The target was the rhodanese domain-containing protein from Imtechella halotolerans.

Target sequence: MKLRVLNFFSMKNNEWLLVIFLLITGVLYSQSNVKTISITEYKMSKGRKYPLIDLRTAQEYEEGHLKRSNNIDFTYSGFALMFVDFKKTTPMYLYCRTGNKSAKAAAILDSLGFKKIINLDGGVERWKEAGLPLVRD

Starting nanobody, numbered sequentially: QVQLVESGGGLVQPGGSLRLSCAASGSISSFKVIGWYRQAPGEQRESVASMDSEDITEYADSVKGRFTISRDNAKNTVALQMNSLKPEDTAVYYCHAVRRIRGRFYNYWGQGTQVTVSS

Computed backbone of the complex, before any changes:
Amino acid sequence: MKLRVLNFFSMKNNEWLLVIFLLITGVLYSQSNVKTISITEYKMSKGRKYPLIDLRTAQEYEEGHLKRSNNIDFTYSGFALMFVDFKKTTPMYLYCRTGNKSAKAAAILDSLGFKKIINLDGGVERWKEAGLPLVRD
Amino acid sequence: QVQLVESGGGLVQPGGSLRLSCAASGSISSFKVIGWYRQAPGEQRESVASMDSEDITEYADSVKGRFTISRDNAKNTVALQMNSLKPEDTAVYYCHAVRRIRGRFYNYWGQGTQVTVSS
């Protein structure tokens, strides 16, 4: 496909402007602020510095959760309202039962302008399978 | 210690209306969010409507246009106006609030009020 469609000034400059525009839009369009790692790679010491969000129901959270996590039910109608006070440049860690809801939540937070979102794949189920500790605080 | 007490539930015919009220023991303006959940028999508890301290509201798709959440800071109450009620709205309705203290979220629940929509 030719990028050469108009002749109103240097066609070479116009062609590069179109290419640059397409490259810029392609980079911006494909950019994602979501990183996915296994939940077993999560170091609990990070909870002292960065928010850790448990996206499960309140009942599931009360039965056992990762230390220092905050419960924000992904299905809550006010889900987005819960995040208005968080700094969007601070890393945020998300988990759920298995990783499916947390991947969807990560995409929503990305669209809301959060710049560093870490999805903890495998969720509480993988954490438990690895023998890692839960609390009921 | 926060206490939430619901009132206004009852039996109503399809197409009818009910107004639920939730009285809070503390200042309602101190909650990050406040709202309503419901639970039908044999189902999981689901969020219905919510409101933050800036009066921004959110609704479940199943109730948009029929239900309206509002609050009265002077009376320390939040209300759910439910119009055009359907049999599928039959559930126990729970008042719910969230407070954020030192970066941590605390959930508070009422005891629930039954709403039955039946002809």

All structures and binding outcomes here came from computation, and none was checked by experiment.

The first round made S50E in the nanobody's CDR2. Ser50 rested against the target's Tyr76 and hydrogen-bonded to Ser77 and the backbone of Gly78. With this change, predicted binding was far poorer, and the starting design remained the baseline. No reliable docked arrangement emerged. A long, charged glutamate probably could not fit where serine had sat so close to the target's backbone.

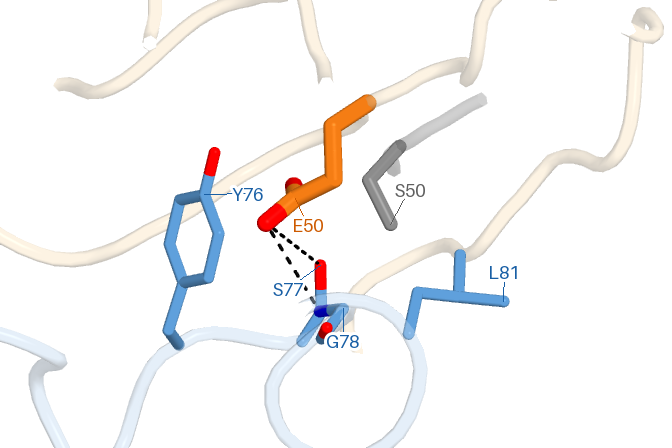
S50E near the target's Tyr76, Ser77, Gly78 and Leu81, with the old side chain gray, the new one orange and target residues blue. Only one of the repeated predictions is pictured each time, with dashes for its possible hydrogen bonds; the text follows the consensus of the predictions, so the two can differ.

Next came V98W in CDR3, where the valine lay against the target's Met82. Adding it was expected to make binding much weaker, so Val98 stayed. The complex could not be modelled with confidence, though a plausible explanation was that the large indole ring had no room beside Met82.

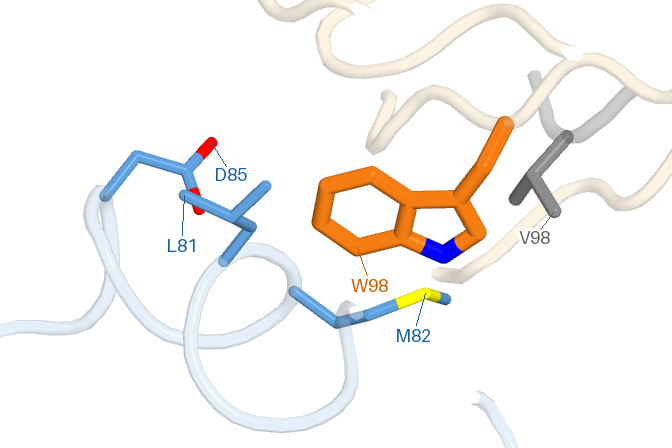
V98W with the target's Leu81, Met82 and Asp85.

V33I lengthened a CDR1 side chain that touched the target's Tyr76, Leu81 and Met82. Introducing it lowered predicted binding, and it was dropped. Again there was no trustworthy pose to inspect. Isoleucine keeps valine's stiff branch next to the backbone, which may have left it few ways to accommodate its extra carbon.

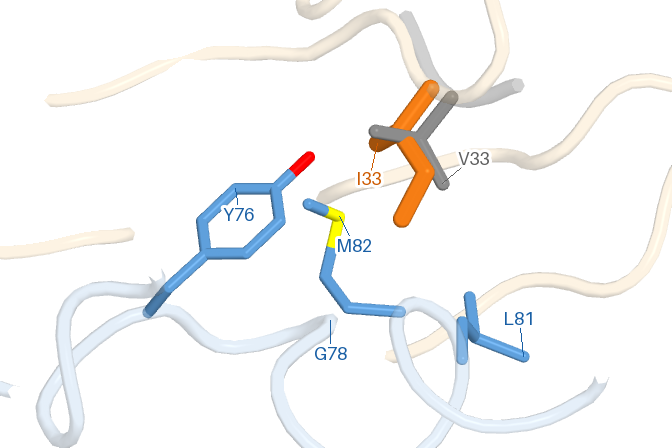
V33I among the target's Tyr76, Gly78, Leu81 and Met82.

E54R reversed the charge of a CDR2 residue that had no consistent contact with the target. When it was applied, predicted binding went up, and this design became the baseline. Arg54 reached the target's Val84, although the binder's Arg100 lost touch with Phe86. The added reach probably helped, as might the removal of a negative charge near the target's Asp85.

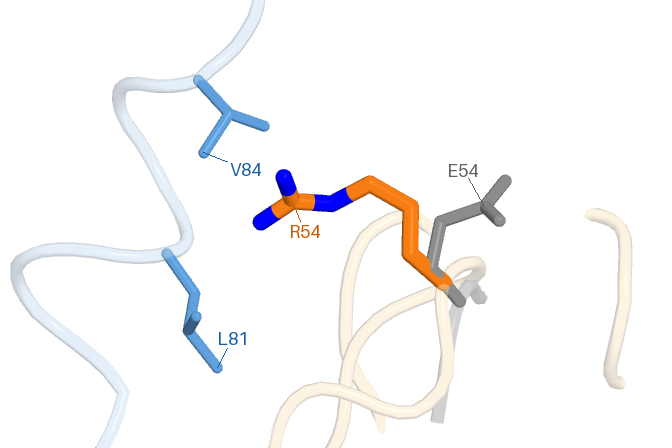
E54R beside the target's Leu81 and Val84.

The following round tried Y59R, at a CDR2 tyrosine that only grazed the target's Ser77. Binding was predicted to be comparable, and the baseline kept its tyrosine. Arginine brushed Ser77 just as lightly, suggesting that this position lay too far out for its chemistry to matter much.

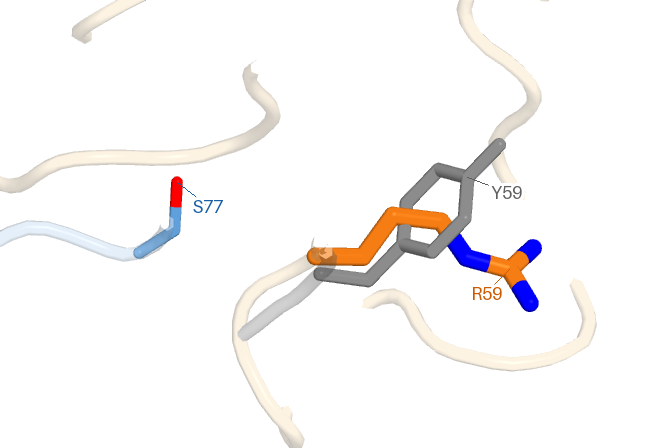
Y59R and the target's Ser77.

R54L put a hydrophobic residue in place of the arginine that lay against the target's Val84. This was expected to weaken binding, so Arg54 was retained. Leucine found no lasting partner on the target. It would ordinarily suit a valine neighbour, but here it was probably too short to get there.

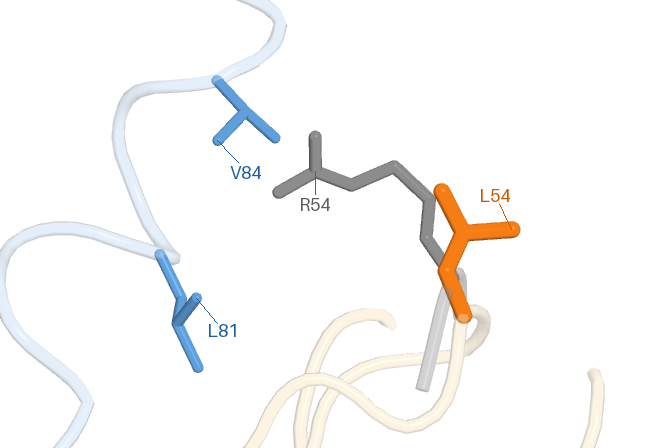
R54L with the target's Leu81 and Val84.

In CDR3, N107H replaced an asparagine that made only glancing contact with the target's Asn71. Introducing it raised predicted binding, and it joined E54R in the baseline. His107 hydrogen-bonded to the backbone of Asn71, while the binder's Arg100 regained Phe86 and its Val33 slipped away from Leu81. The rigid ring may have held a polar nitrogen in a better position to meet that target strand.

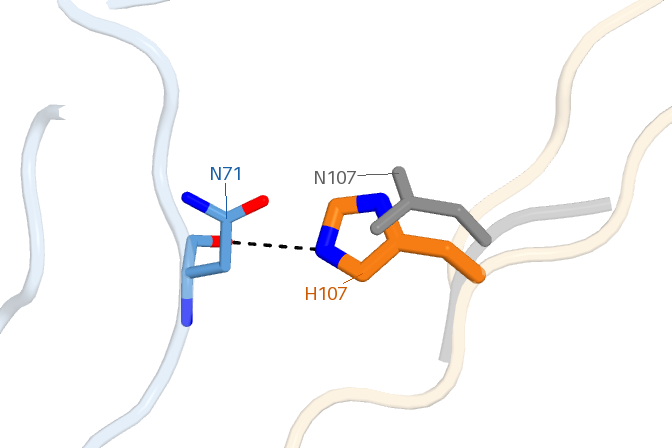
N107H next to the target's Asn71.

G103Y gave a large side chain to a CDR3 glycine whose backbone hydrogen-bonded to the target's Asn70. Predicted binding stayed about flat, and the change was not kept. Tyr103 preserved that bond and spread over the target's Lys49, Tyr50, Pro51, Phe86 and Thr90. The binder's Val33 recovered Leu81 and its Arg104 bonded to the backbone of Arg68, but Lys32 lost a hydrogen bond it had been making to the backbone of Met82. That loss, or the loss of glycine's flexibility, may have offset the added contact.

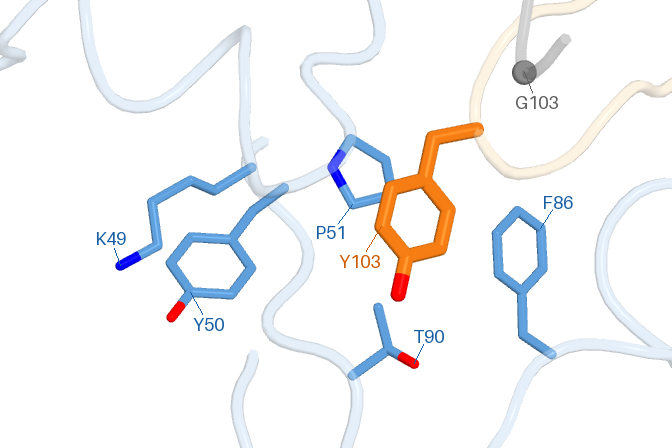
G103Y with the target's Lys49, Tyr50, Pro51, Phe86 and Thr90.

Then came F105N. This CDR3 phenylalanine nestled among the target's Asn70, Ile72, Met82 and Phe86, and its backbone hydrogen-bonded to Asn70. With the change made, binding was likely to be far poorer, so Phe105 stayed. Asparagine kept the backbone bond but none of the packing. The binder's Arg100 gained a bond to the backbone of Met82, while Lys32 lost its own. A small polar side chain presumably left a largely hydrophobic pocket unfilled.

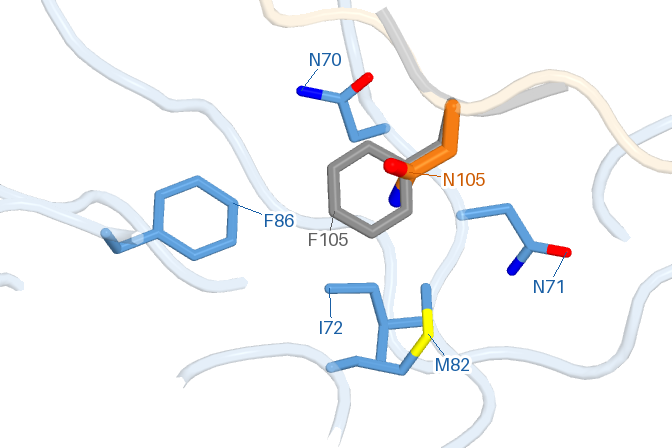
F105N among the target's Asn70, Asn71, Ile72, Met82 and Phe86.

K32N altered a CDR1 lysine that leaned on the target's Met82, hydrogen-bonded to its backbone and formed a salt bridge with Asp85. The change was expected to make binding weaker and was set aside. Asn32 hydrogen-bonded to Asp85 but no longer reached Met82, although the binder's Val33 regained Leu81. Lysine's length and positive charge both seemed useful, since together they let it serve both target residues.

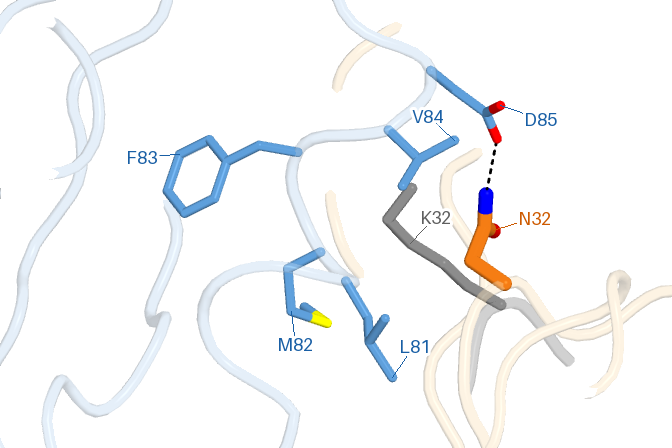
K32N alongside the target's Leu81, Met82, Phe83, Val84 and Asp85.

S50N returned to the serine that touched the target's Tyr76 and bonded to Ser77 and the Gly78 backbone. Introducing it lowered predicted binding sharply, and the baseline stood. Asn50 still lay against Tyr76 and hydrogen-bonded to it and Ser77, but the Gly78 bond was gone, and the binder's Glu58 came away from Ser77. Even a modestly larger, neutral side chain apparently disturbed the close fit with this loop.

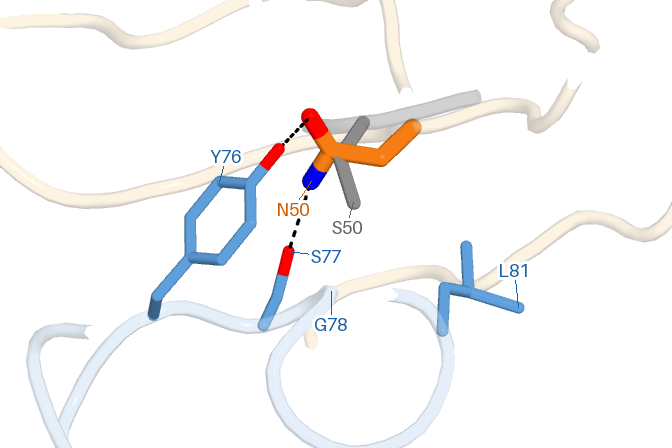
S50N near the target's Tyr76, Ser77, Gly78 and Leu81.

V33W placed a tryptophan where the baseline's valine touched the target's Tyr76 and Met82. Predicted binding went down steeply, so it was not adopted. Trp33 contacted Leu81 and Met82 but not Tyr76. The binder's Lys32 lost its bond to the Met82 backbone and Asp52 lost Leu81, while Arg100 picked up a bond to the backbone of Asp85. The broad, rigid ring probably pushed its neighbours out of place.

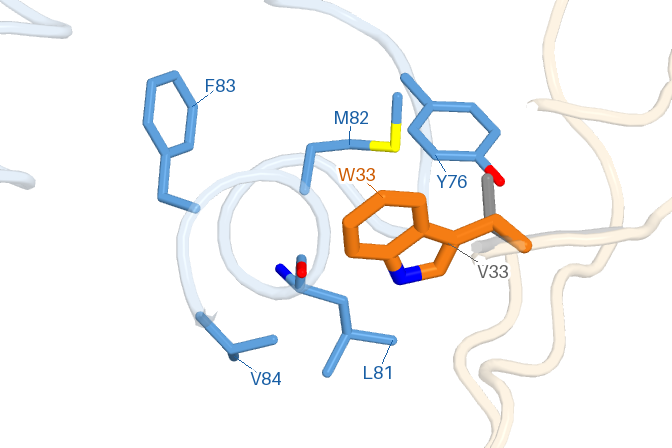
V33W with the target's Tyr76, Leu81, Met82, Phe83 and Val84.

R54K exchanged one positive residue for another, at an arginine that by then only skimmed the target's Leu81 and Val84. Binding was predicted to be poorer, and arginine remained. Lys54 made no persistent contact, so positive charge alone did not seem sufficient. Arginine's longer reach and flat guanidinium group may have mattered, though such faint contacts explained the difference only partly.

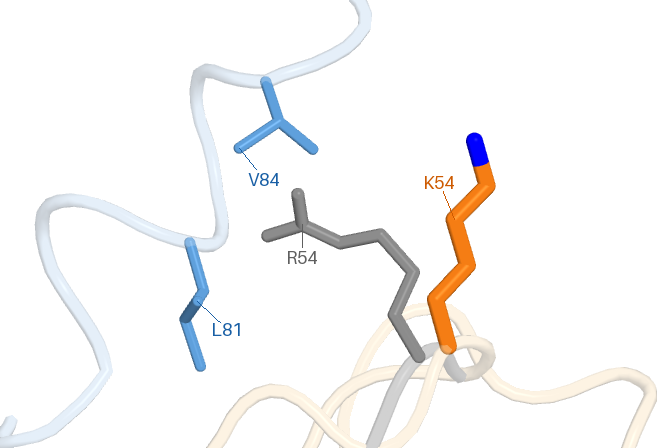
R54K beside the target's Leu81 and Val84.

F105W enlarged the ring that sat among the target's Asn70, Ile72, Met82 and Phe86. Adding it was expected to weaken binding, and it was left out. Trp105 kept those contacts and the backbone bond to Asn70, and also reached the target's Ile53, while the binder's Val33 regained Leu81. However, the binder's Gly103 lost its backbone bond to Asn70. The bigger ring may have filled the pocket at the cost of shifting CDR3.

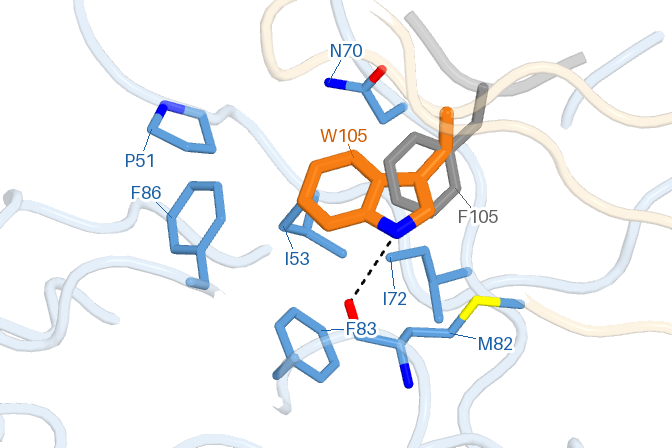
F105W among the target's Pro51, Ile53, Asn70, Ile72, Met82, Phe83 and Phe86.

V33M was another change to the valine contacting the target's Tyr76 and Met82. Introducing it raised predicted binding, and it entered the baseline alongside E54R and N107H. Met33 touched Tyr76, Leu81 and Met82 together without costing any contact elsewhere. Being unbranched and flexible, methionine could probably thread into a space that isoleucine and tryptophan had fitted poorly.

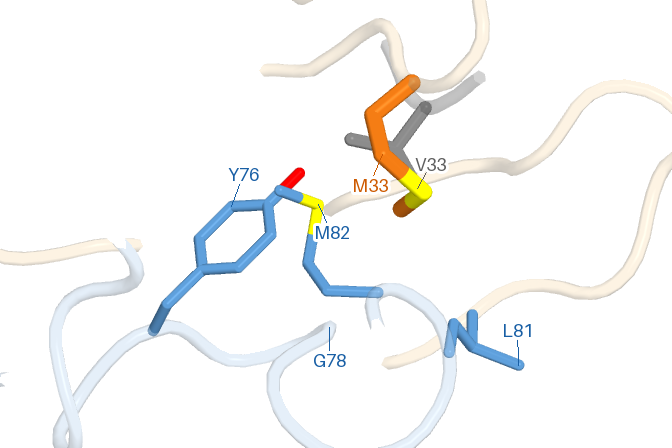
V33M among the target's Tyr76, Gly78, Leu81 and Met82.

M33F then swapped that methionine, with its contacts to the target's Tyr76, Leu81 and Met82, for an aromatic ring. Predicted binding went down, and Met33 was kept. Phe33 touched the same residues, but the binder's Lys32 and Val98 both lost hold of Met82. A new hydrogen bond from the binder's Arg104 to the target's Tyr61 did not make up for it. As with tryptophan, a rigid ring seemed to crowd the surrounding side chains.

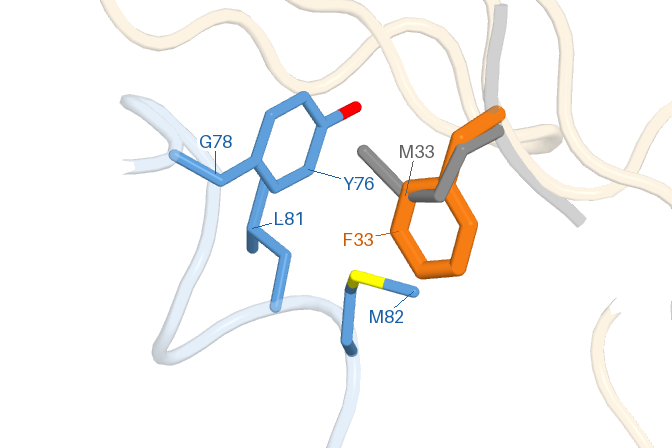
M33F with the target's Tyr76, Gly78, Leu81 and Met82.

S50Y put a bulky residue at the serine that rested on the target's Tyr76 and bonded to Ser77 and the Gly78 backbone. Binding was likely to be far poorer with it, so the baseline was unchanged. Tyr50 made only slight contact with Ser77 and Gly78, and the hydrogen bonds vanished. The binder's Asp52 also lost Leu81, though Arg54 settled against Val84. Charged, neutral polar and aromatic replacements had all fared badly, pointing to size as the shared problem.

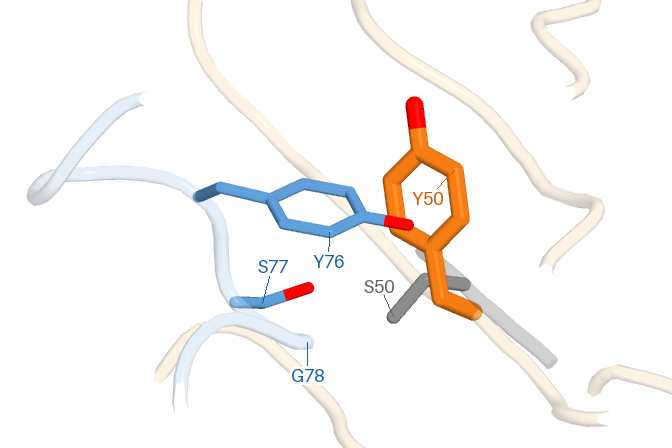
S50Y near the target's Tyr76, Ser77 and Gly78.

R100F changed a CDR3 arginine that, in this baseline, formed a salt bridge with the target's Asp85 and lay against Phe86. Adding it made no appreciable difference to predicted binding, and it was not carried forward. Phe100 kept the Phe86 contact and gave up the salt bridge. Aromatic packing may have compensated, or the bridge may have been worth little with the binder's Lys32 already paired to Asp85.

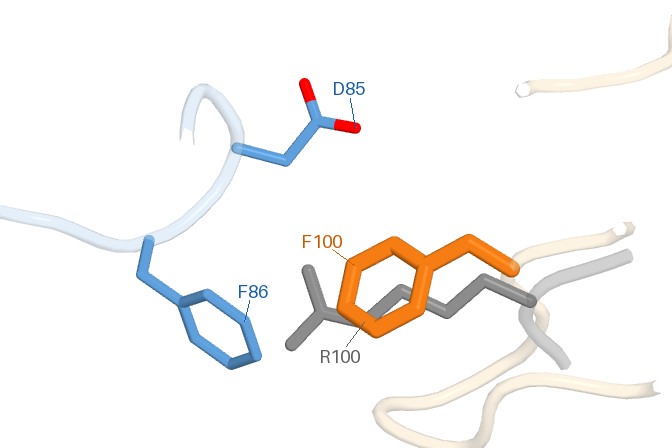
R100F beside the target's Asp85 and Phe86.

The best design overall carried V33M, E54R and N107H. Its modelled interface was confident, and its predicted binding was far better than that of the starting nanobody.

Final sequence: QVQLVESGGGLVQPGGSLRLSCAASGSISSFKMIGWYRQAPGEQRESVASMDSRDITEYADSVKGRFTISRDNAKNTVALQMNSLKPEDTAVYYCHAVRRIRGRFYHYWGQGTQVTVSS

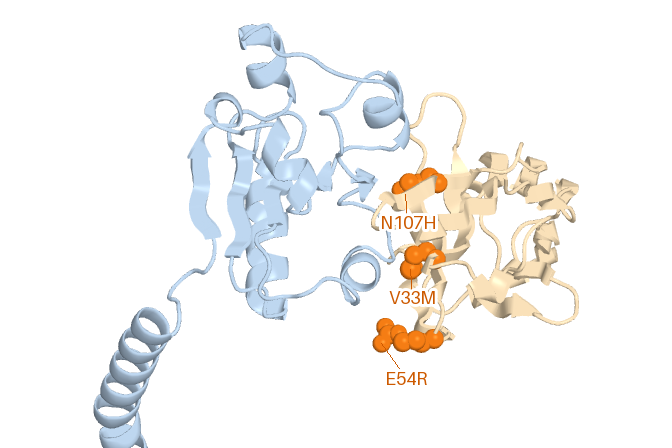
The whole final complex, with the target pale blue, the binder pale orange and the side chains that differ from the start as orange spheres.

Taken together, the predictions favored a binder fitted closely to the target's Tyr76–Gly78 loop, the hydrophobic surface around Leu81, Met82 and Phe86, and the Asn70–Ile72 strand. On the binder, that meant a small hydrogen-bonding serine at 50, a flexible methionine at 33, a compact valine at 98 and a phenylalanine filling the pocket at 105. Around these, they favored lysine at 32 to span Met82 and Asp85, histidine at 107 to meet the Asn71 backbone, and arginine at 54, although its contact with Val84 came and went. The binder's Tyr37, Ser47 and His96 also met Tyr76, and its Asp52, Ile56 and Glu58 met Leu81, but these were never varied.

Binder positions 59, 100 and 103 each tolerated the replacement tried, without predicted gain. The changes to avoid were larger residues at 50, isoleucine or aromatic rings at 33, tryptophan at 98 or 105, asparagine at 32 or 105, and leucine or lysine at 54. Above all, the predictions favored side chains that fitted the available space while leaving their neighbours' contacts in place.